Designing a nanobody against an NlpC/P60 family protein

The target was an NlpC/P60 family protein from the Terrabacteria group, possibly a single domain of it: MQYLGVPYVWGGSSPRGFDCSGLVSYVFAQIGVSLPHSSYSQFGMGTPVSISQLQAGDLVFFTGASHVGIYIGGGQFIHAPHTGDVVKISSLSGYYSSNFAGGRRI

The starting nanobody, numbered sequentially along its chain, was: QVQLVESGGGLVRTGGSLRLSCAASGSLSGLNFMKWYRQAPGLQREWIATIINASTIKYASSVEGRFTGSRENEETVYLYLNNLEPEDTAVYYCEVLDILEGEKYWGQGTQVTVSS

The predicted pose of the binder on its target:
């Protein structure tokens, strides 16, 4: 998978390193959709989506919108978690379900 | 590994309608974007629509308001062609960009012919 293992880089928005919202903006740019490089700005975009209605491609937000990922189906999402980590797939369970702030359908 | 098959093309009179479908055989990742293109004889391939998710589809200005896309699931999308004109005659192709696998696939196309 082409993004997995890319280092988290604060302020990053390219395959050399991503932060959470940088990964989102980069992916959507490939289909001609311009999203701001800010998870808080991304949280205000599109249409709200409940956790039970998520579809692949929906944005998932955590901890008040300080963190964002892209839902990929099956209760899973791809994201750049934090400094010291890499782009990975995580499950909407445990920490992430408890801290879910909302979904957005662009 | 993945095969895309377009279907639903045919001959229709001006003002008529068709539904095109694009179905993938095999597995796509959960994060993929499907696009529709068309190519008339002697012309370059023209982008028609991008299906971002089940609810969100972008259209080229030339077809907006007449064509409607939809997505049934990760492997199947539709394009509803309404109020067809002879200028819409083309081979219609789908393309999928599988974001997680970094792969791009094209179908063989389906012919749409609009008679006056």
């Amino acid at each position: 998978m082409q993004y997995l293992g890319v280092p988290y880089v604060w302020g990053g928005s390219s395959p050399r390193g991503f932060d959470c919202s940088g990964l989102v903006s980069y992916v959507f740019a490939q289909i001609g959709v311009s999203l701001p490089h800010s998870s808080y700005s991304q949280f205000g975009m599109g249409t709200p989506v409940s956790i039970s209605q998520l579809q692949a491609g929906d944005l998932v937000f955590f901890t008040g919108a300080s963190h964002v990922g892209i839902y990929i189906g099956g209760g899973q999402f791809i994201h750049a978690p934090h400094t010291g980590d890499v782009v990975k797939i995580s499950s909407l369970s445990g920490y992430y379900s408890s801290n879910f702030a909302g979904g957005r359908r662009i | 590994q993945v095969q895309l098959v377009e279907s639903g093309g045919g001959l229709v009179r001006t003002g008529g309608s068709l539904r095109l479908s694009c179905a993938a055989s095999g597995s796509l990742s959960g994060l993929n974007f499907m696009k529709w293109y068309r190519q008339a004889p002697g012309l370059q391939r023209e982008w028609i629509a991008t299906i971002i998710n089940a609810s969100t589809i972008k259209y080229a200005s030339s077809v907006e308001g007449r064509f409607t896309g939809s997505r049934e699931n990760e492997e199947t999308v539709y394009l509803y062609l309404n109020n067809l004109e002879p200028e819409d005659t083309a081979v219609y192709y789908c393309e999928v960009l599988d974001i997680l696998e970094g792969e791009k696939y094209w179908g063989q196309g389906t012919q749409v012919t609009v008679s006056s």

All structures and binding outcomes here were computed predictions, not measurements.

The first mutant combined F33G in the binder's CDR1 with S55Y in CDR2, and it was predicted to bind much worse than the start. F33 had rested against I31 on a target helix, while S55 had hydrogen-bonded to R105 on a target strand. Glycine removed a hydrophobic side chain and tyrosine added bulk at a polar contact. No reliable complex emerged, and either change could have been responsible.

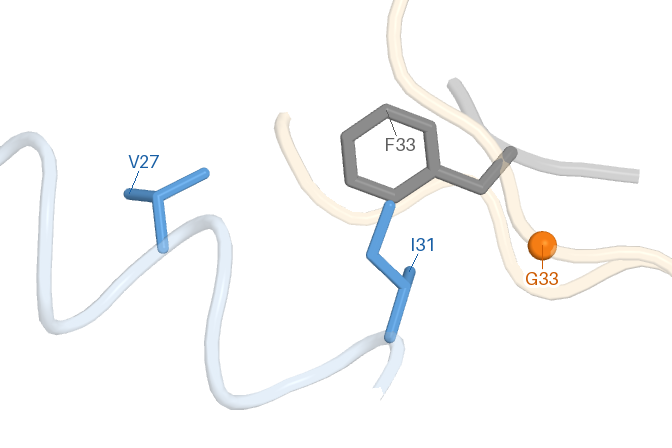
F33G near target V27 and I31, with the old side chain gray, the new one orange and target residues blue. Here and below, any dashes link polar atoms that lie close in one sampled model; the text goes by what most predictions agree on, which may be fewer bonds.

T50E in CDR2 with L97P in CDR3 left the binder holding the target far less tightly in the prediction. Both original residues had only grazed target I31, with L97 also near Q30. The mutant could not be placed with confidence. A charge beside a hydrophobic residue may have been costly, or proline may have distorted the base of CDR3.

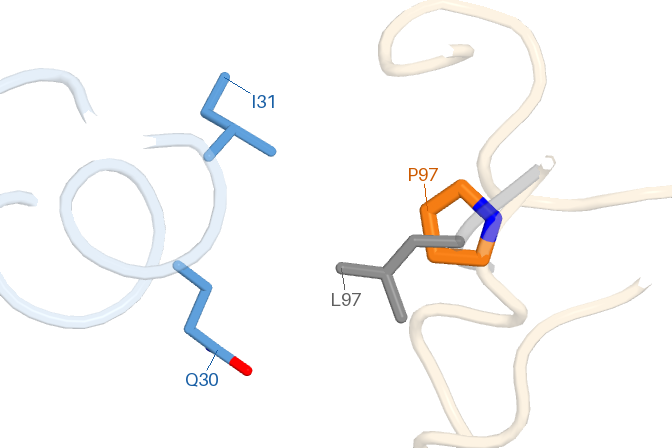
L97P near target Q30 and I31, with the mutant laid onto the earlier design's pose.

When the binder carried F33L and K35L, both in CDR1, its predicted affinity fell sharply. F33 had packed on target I31, and K35 had lain at the fringe of Q30 and I31. Leucine suits a hydrophobic surface in principle, yet the binding mode became uncertain, suggesting that shape mattered as well as hydrophobicity.

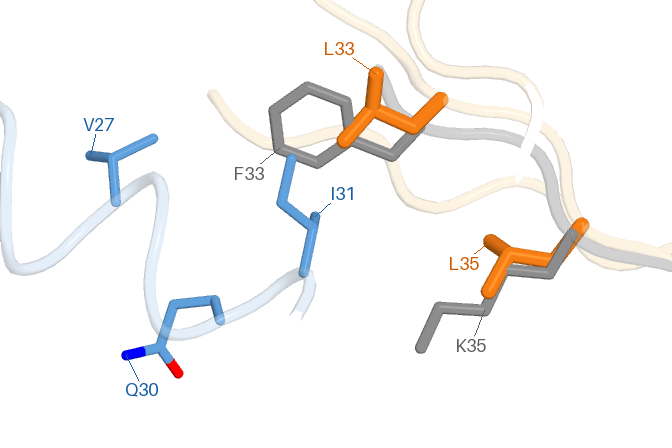
F33L and K35L near target V27, Q30 and I31.

With T50R and I99R, the binder was expected to bind much less readily. T50 had brushed target I31. I99, in CDR3, had packed against target Y3 and V27 while its backbone hydrogen-bonded to Q2. No dependable pose was found, plausibly because these nonpolar surfaces offered little to compensate for burying arginine.

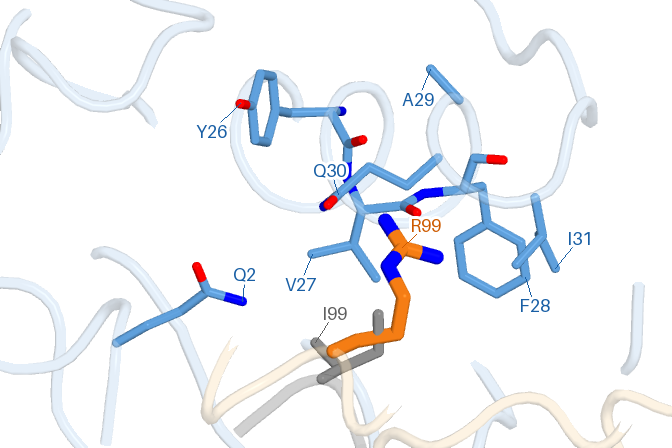
I99R near target Q2 and Y26 through I31, with the mutant laid onto the earlier design's pose.

The mutant with L97I and E101K, both in CDR3, had a tighter predicted grip than the start. Position 97 still only skimmed target Q30 and I31, and the slight contact at 101 moved from target M1 to Q2, which explained little. The gains appeared in CDR2: N53 packed on target Q55 and hydrogen-bonded to the A56 backbone, and binder S55 bonded to Q55. The binder may have settled differently as a whole. This mutant became the running best.

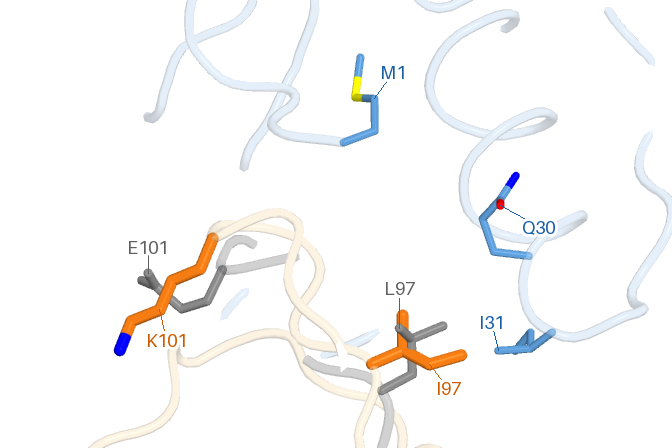
L97I and E101K near target M1, Q30 and I31.

G30W with F33V, both in CDR1, gave a mutant predicted to bind far worse than the running best. G30 had hovered near target A56 and I72, and F33 now lay against both V27 and I31. The mutant's placement was unresolved. Valine may have been too short to replace the ring, or tryptophan may have fitted poorly.

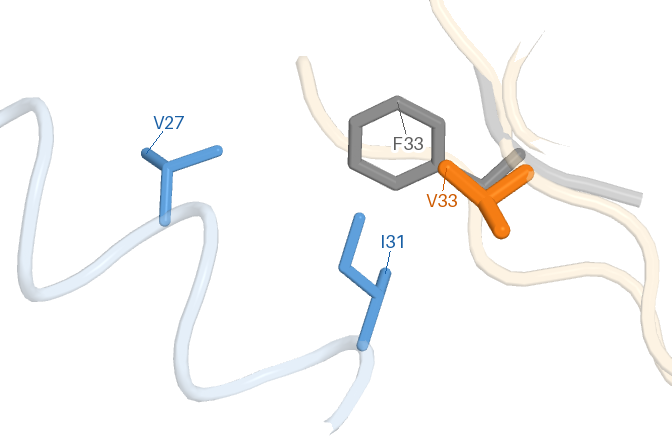
F33V near target V27 and I31.

G30R with T50L left the binder binding much more tightly in the prediction. Where glycine had hardly reached the target, R30 packed on I72 and hydrogen-bonded to the G73 backbone. Arginine can do both because it has a hydrocarbon stem and a polar tip. L50 lay against target I31, as T50 had by this stage, but with a wholly nonpolar side chain. Binder L31 also gained contact with target A56, while L100 left I78. The credit could not be divided, and both substitutions entered the running best.

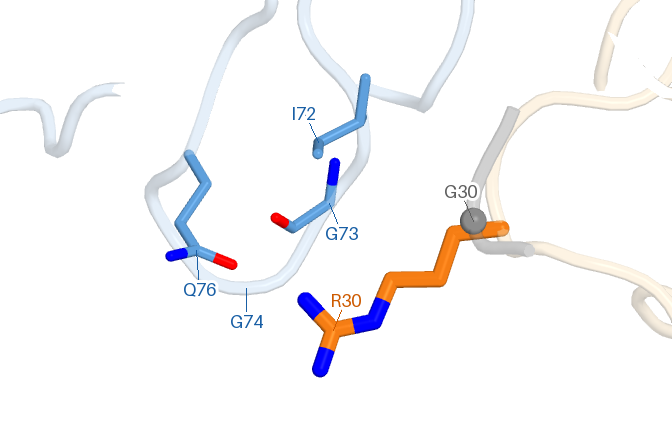
G30R near target I72, G73, G74 and Q76.

When the binder carried G102L alone, in CDR3, its computed affinity dropped steeply. G102 had formed a backbone-to-backbone hydrogen bond with target M1. Leucine packed on M1, Q2 and Y3, but that bond disappeared. Binder L100 shifted from target I72 to I78, and K35 gained contact with I31. The added packing apparently could not replace the close backbone approach that glycine allowed.

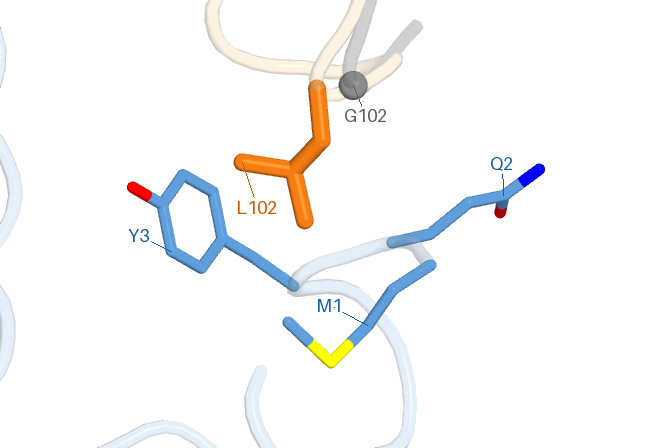
G102L near target M1, Q2 and Y3.

With L100H and K101H, the binder was expected to engage the target far less readily. L100 had packed on I72 in a target strand, whereas H100 only skirted Q2, Y3, L4, I72 and I89. Position 101 stayed peripheral, near the target's N-terminus. Trading leucine's hydrophobic contact for a more polar ring was the likelier cause, though it was not tested alone.

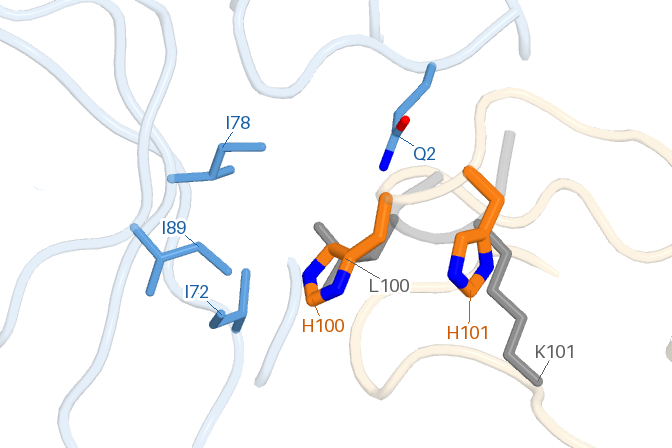
L100H and K101H near target Q2, I72, I78 and I89.

The mutant with F33L and S55L had a much looser predicted grip. F33 had covered target V27 and I31, and S55 had hydrogen-bonded to target Q55 and R105. Leucine could supply neither the aromatic ring nor the hydroxyl, and no convincing complex formed. F33L had now accompanied a large loss with two different partners, which cast suspicion on it without isolating it.

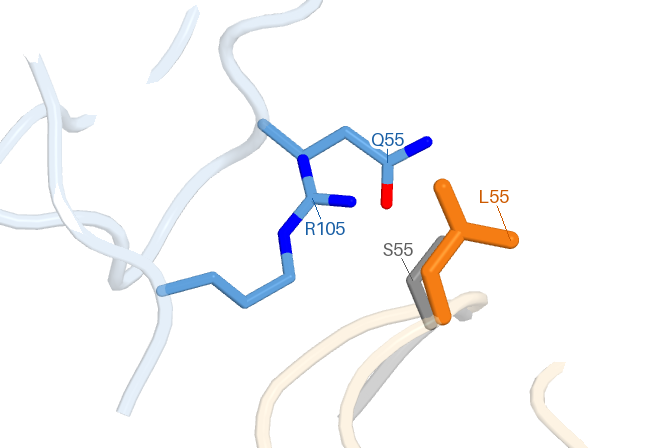
S55L near target Q55 and R105.

K58F in CDR2 with G102F was predicted to bind far worse. K58 had hydrogen-bonded to the backbone of target I106, and G102 to that of M1. The mutant's position on the target remained in doubt. Phenylalanine cannot donate lysine's side-chain hydrogen bond, and at 102 it may have obstructed the backbone approach, as leucine seemed to.

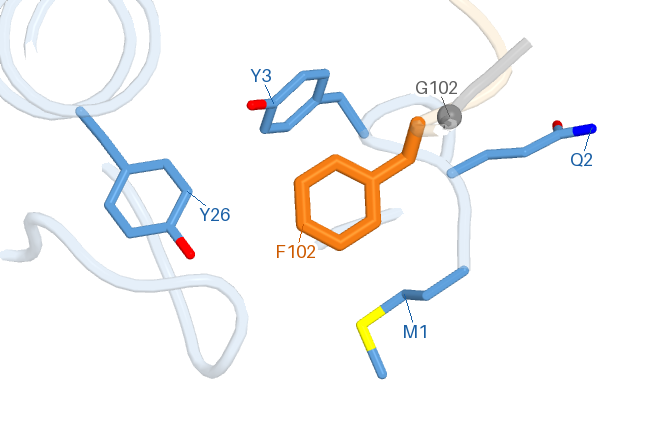
G102F near target M1, Q2, Y3 and Y26.

I52K in CDR2 with G102S left the modelled binding much weaker. K52 kept isoleucine's contact with target I31 and added a hydrogen bond to the I106 backbone. S102 packed on and hydrogen-bonded to target Q2, but the backbone bond to M1 was gone. Elsewhere, binder K58 lost its bond to I106, A54 lost its bond to Q55, and F33 left V27. The new bonds seemed to have come at the expense of existing ones.

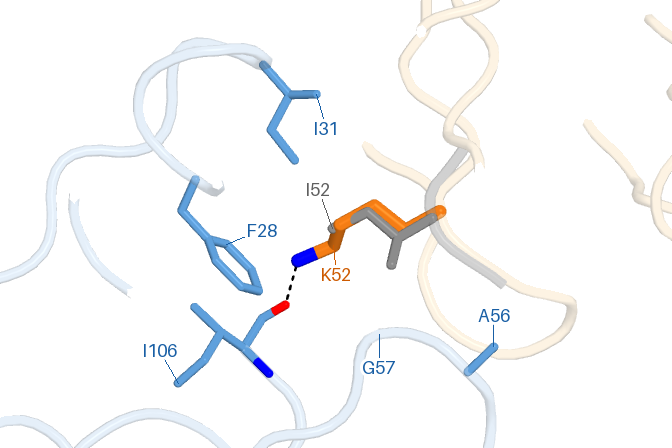
I52K near target F28, I31, A56, G57 and I106.

When the binder carried T56S, in CDR2, its predicted affinity rose. Serine kept threonine's packing on target R105 and added a hydrogen bond to the I106 backbone, although binder F33 lost contact with V27. Removing the methyl group may have freed the hydroxyl to find its partner. T56S was carried into the running best.

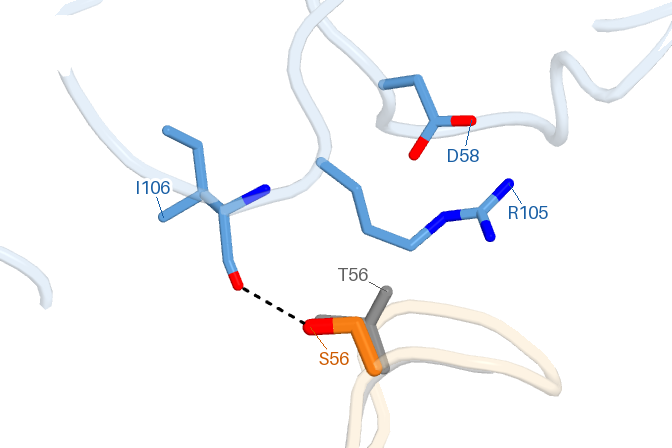
T56S near target D58, R105 and I106.

With L50I and I99M, the binder was expected to bind much less readily. Position 50 still lay on target I31, but M99 touched V27 and Q30 where isoleucine had touched Y3 and V27. Binder F33 gained target F28 and L100 gained I78, while the S55 backbone lost its bond to Q55. Both substitutions preserved hydrophobicity, so altered shape, perhaps the departure from Y3, was a plausible cause.

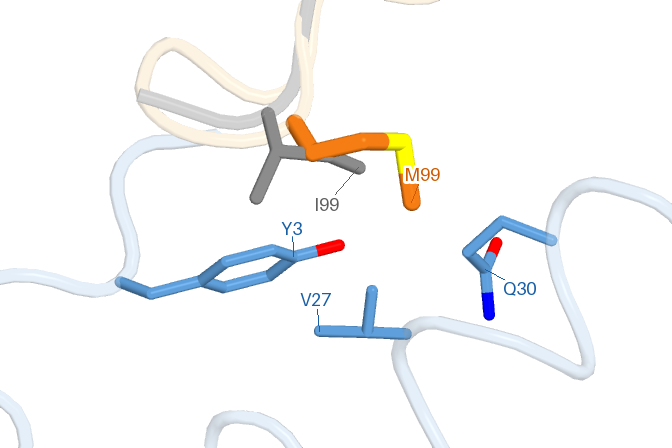
I99M near target Y3, V27 and Q30.

The mutant with F33M and K101T had a looser predicted grip than the running best. Methionine preserved the contact with target I31, but T101 lacked the backbone hydrogen bond that K101 had been making to Q2. Binder K35 gained packing and a hydrogen bond at I31, while L100 left I72 and the S55 backbone released Q55. The complex survived, unlike those with glycine, valine or leucine at 33, perhaps because methionine better matched phenylalanine's reach.

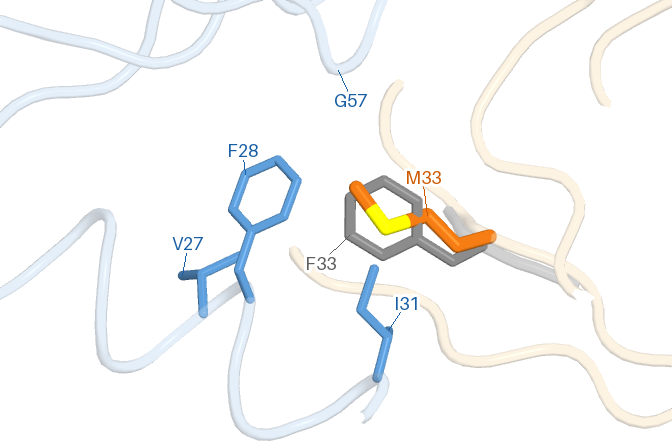
F33M near target V27, F28, I31 and G57.

L31R alone, in CDR1, was predicted to bind worse. Leucine had nestled against target A56, I70 and I72. Arginine kept only I72 and hydrogen-bonded to Q76, while neighbouring R30 lost its bonds to Q76 and the G73 backbone. Binder I52 moved from target I31 to G57, and new contacts from F33 and K35 did not make up the difference. Arginine seemed to give up a hydrophobic fit only to compete with its neighbour.

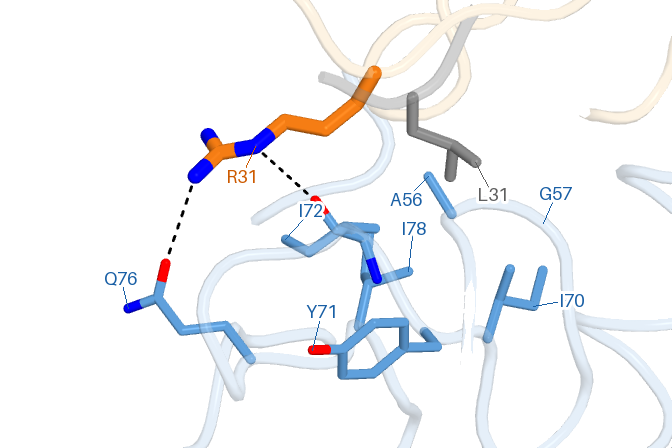
L31R near target A56, G57, I70, Y71, I72, Q76 and I78.

S55R left the binder holding on about as tightly in the prediction. Serine's hydrogen bonds to target Q55 and R105 disappeared, and arginine packed on R105, bringing like charges together. These contacts did not explain the unchanged outcome, but the position evidently had room for a large side chain. The running best kept serine.

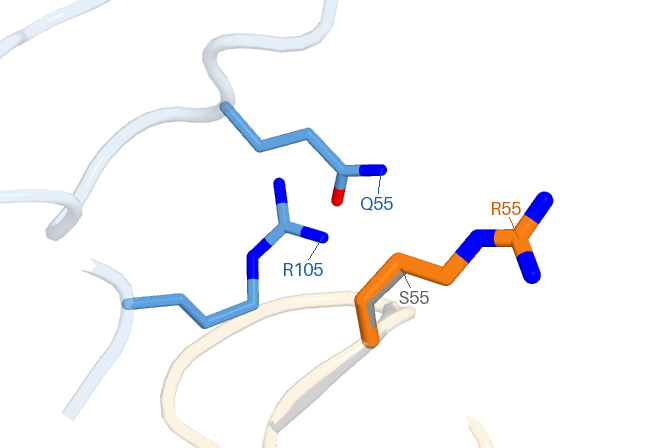
S55R near target Q55 and R105.

The best design overall carried G30R, T50L, T56S, L97I and E101K. It had a confidently modelled interface and was predicted to bind far better than the start: QVQLVESGGGLVRTGGSLRLSCAASGSLSRLNFMKWYRQAPGLQREWIALIINASSIKYASSVEGRFTGSRENEETVYLYLNNLEPEDTAVYYCEVIDILKGEKYWGQGTQVTVSS

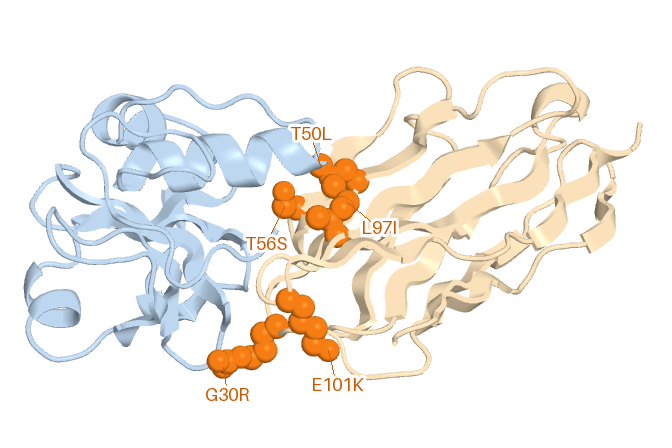
The whole final complex, with the target pale blue, the binder pale orange and the side chains that differ from the start as orange spheres.

The predictions favored a binder that covered the target's hydrophobic surfaces with well-fitted nonpolar side chains. Binder F33, L50, I52 and I97 gathered around target I31, L31 covered A56, I70 and I72, L100 also met I72, and I99 lay on Y3 and V27. Around these, the predictions favored polar groups able to reach the target's backbone: R30 to G73, N53 to A56, and S56 and K58 to I106. The binder's own backbone, at K101 and G102, held target Q2 and M1.

The clearest preferences, from single substitutions, were for leucine over arginine at 31, serine over threonine at 56, and glycine over leucine at 102, while 55 accepted serine or arginine. Paired substitutions argued more tentatively against replacing F33, reshaping I99, or putting charged or polar groups at 50, 52, 99 and 100. Above all, the predictions disfavored new contacts that displaced existing hydrophobic packing or hydrogen bonds to the target's backbone.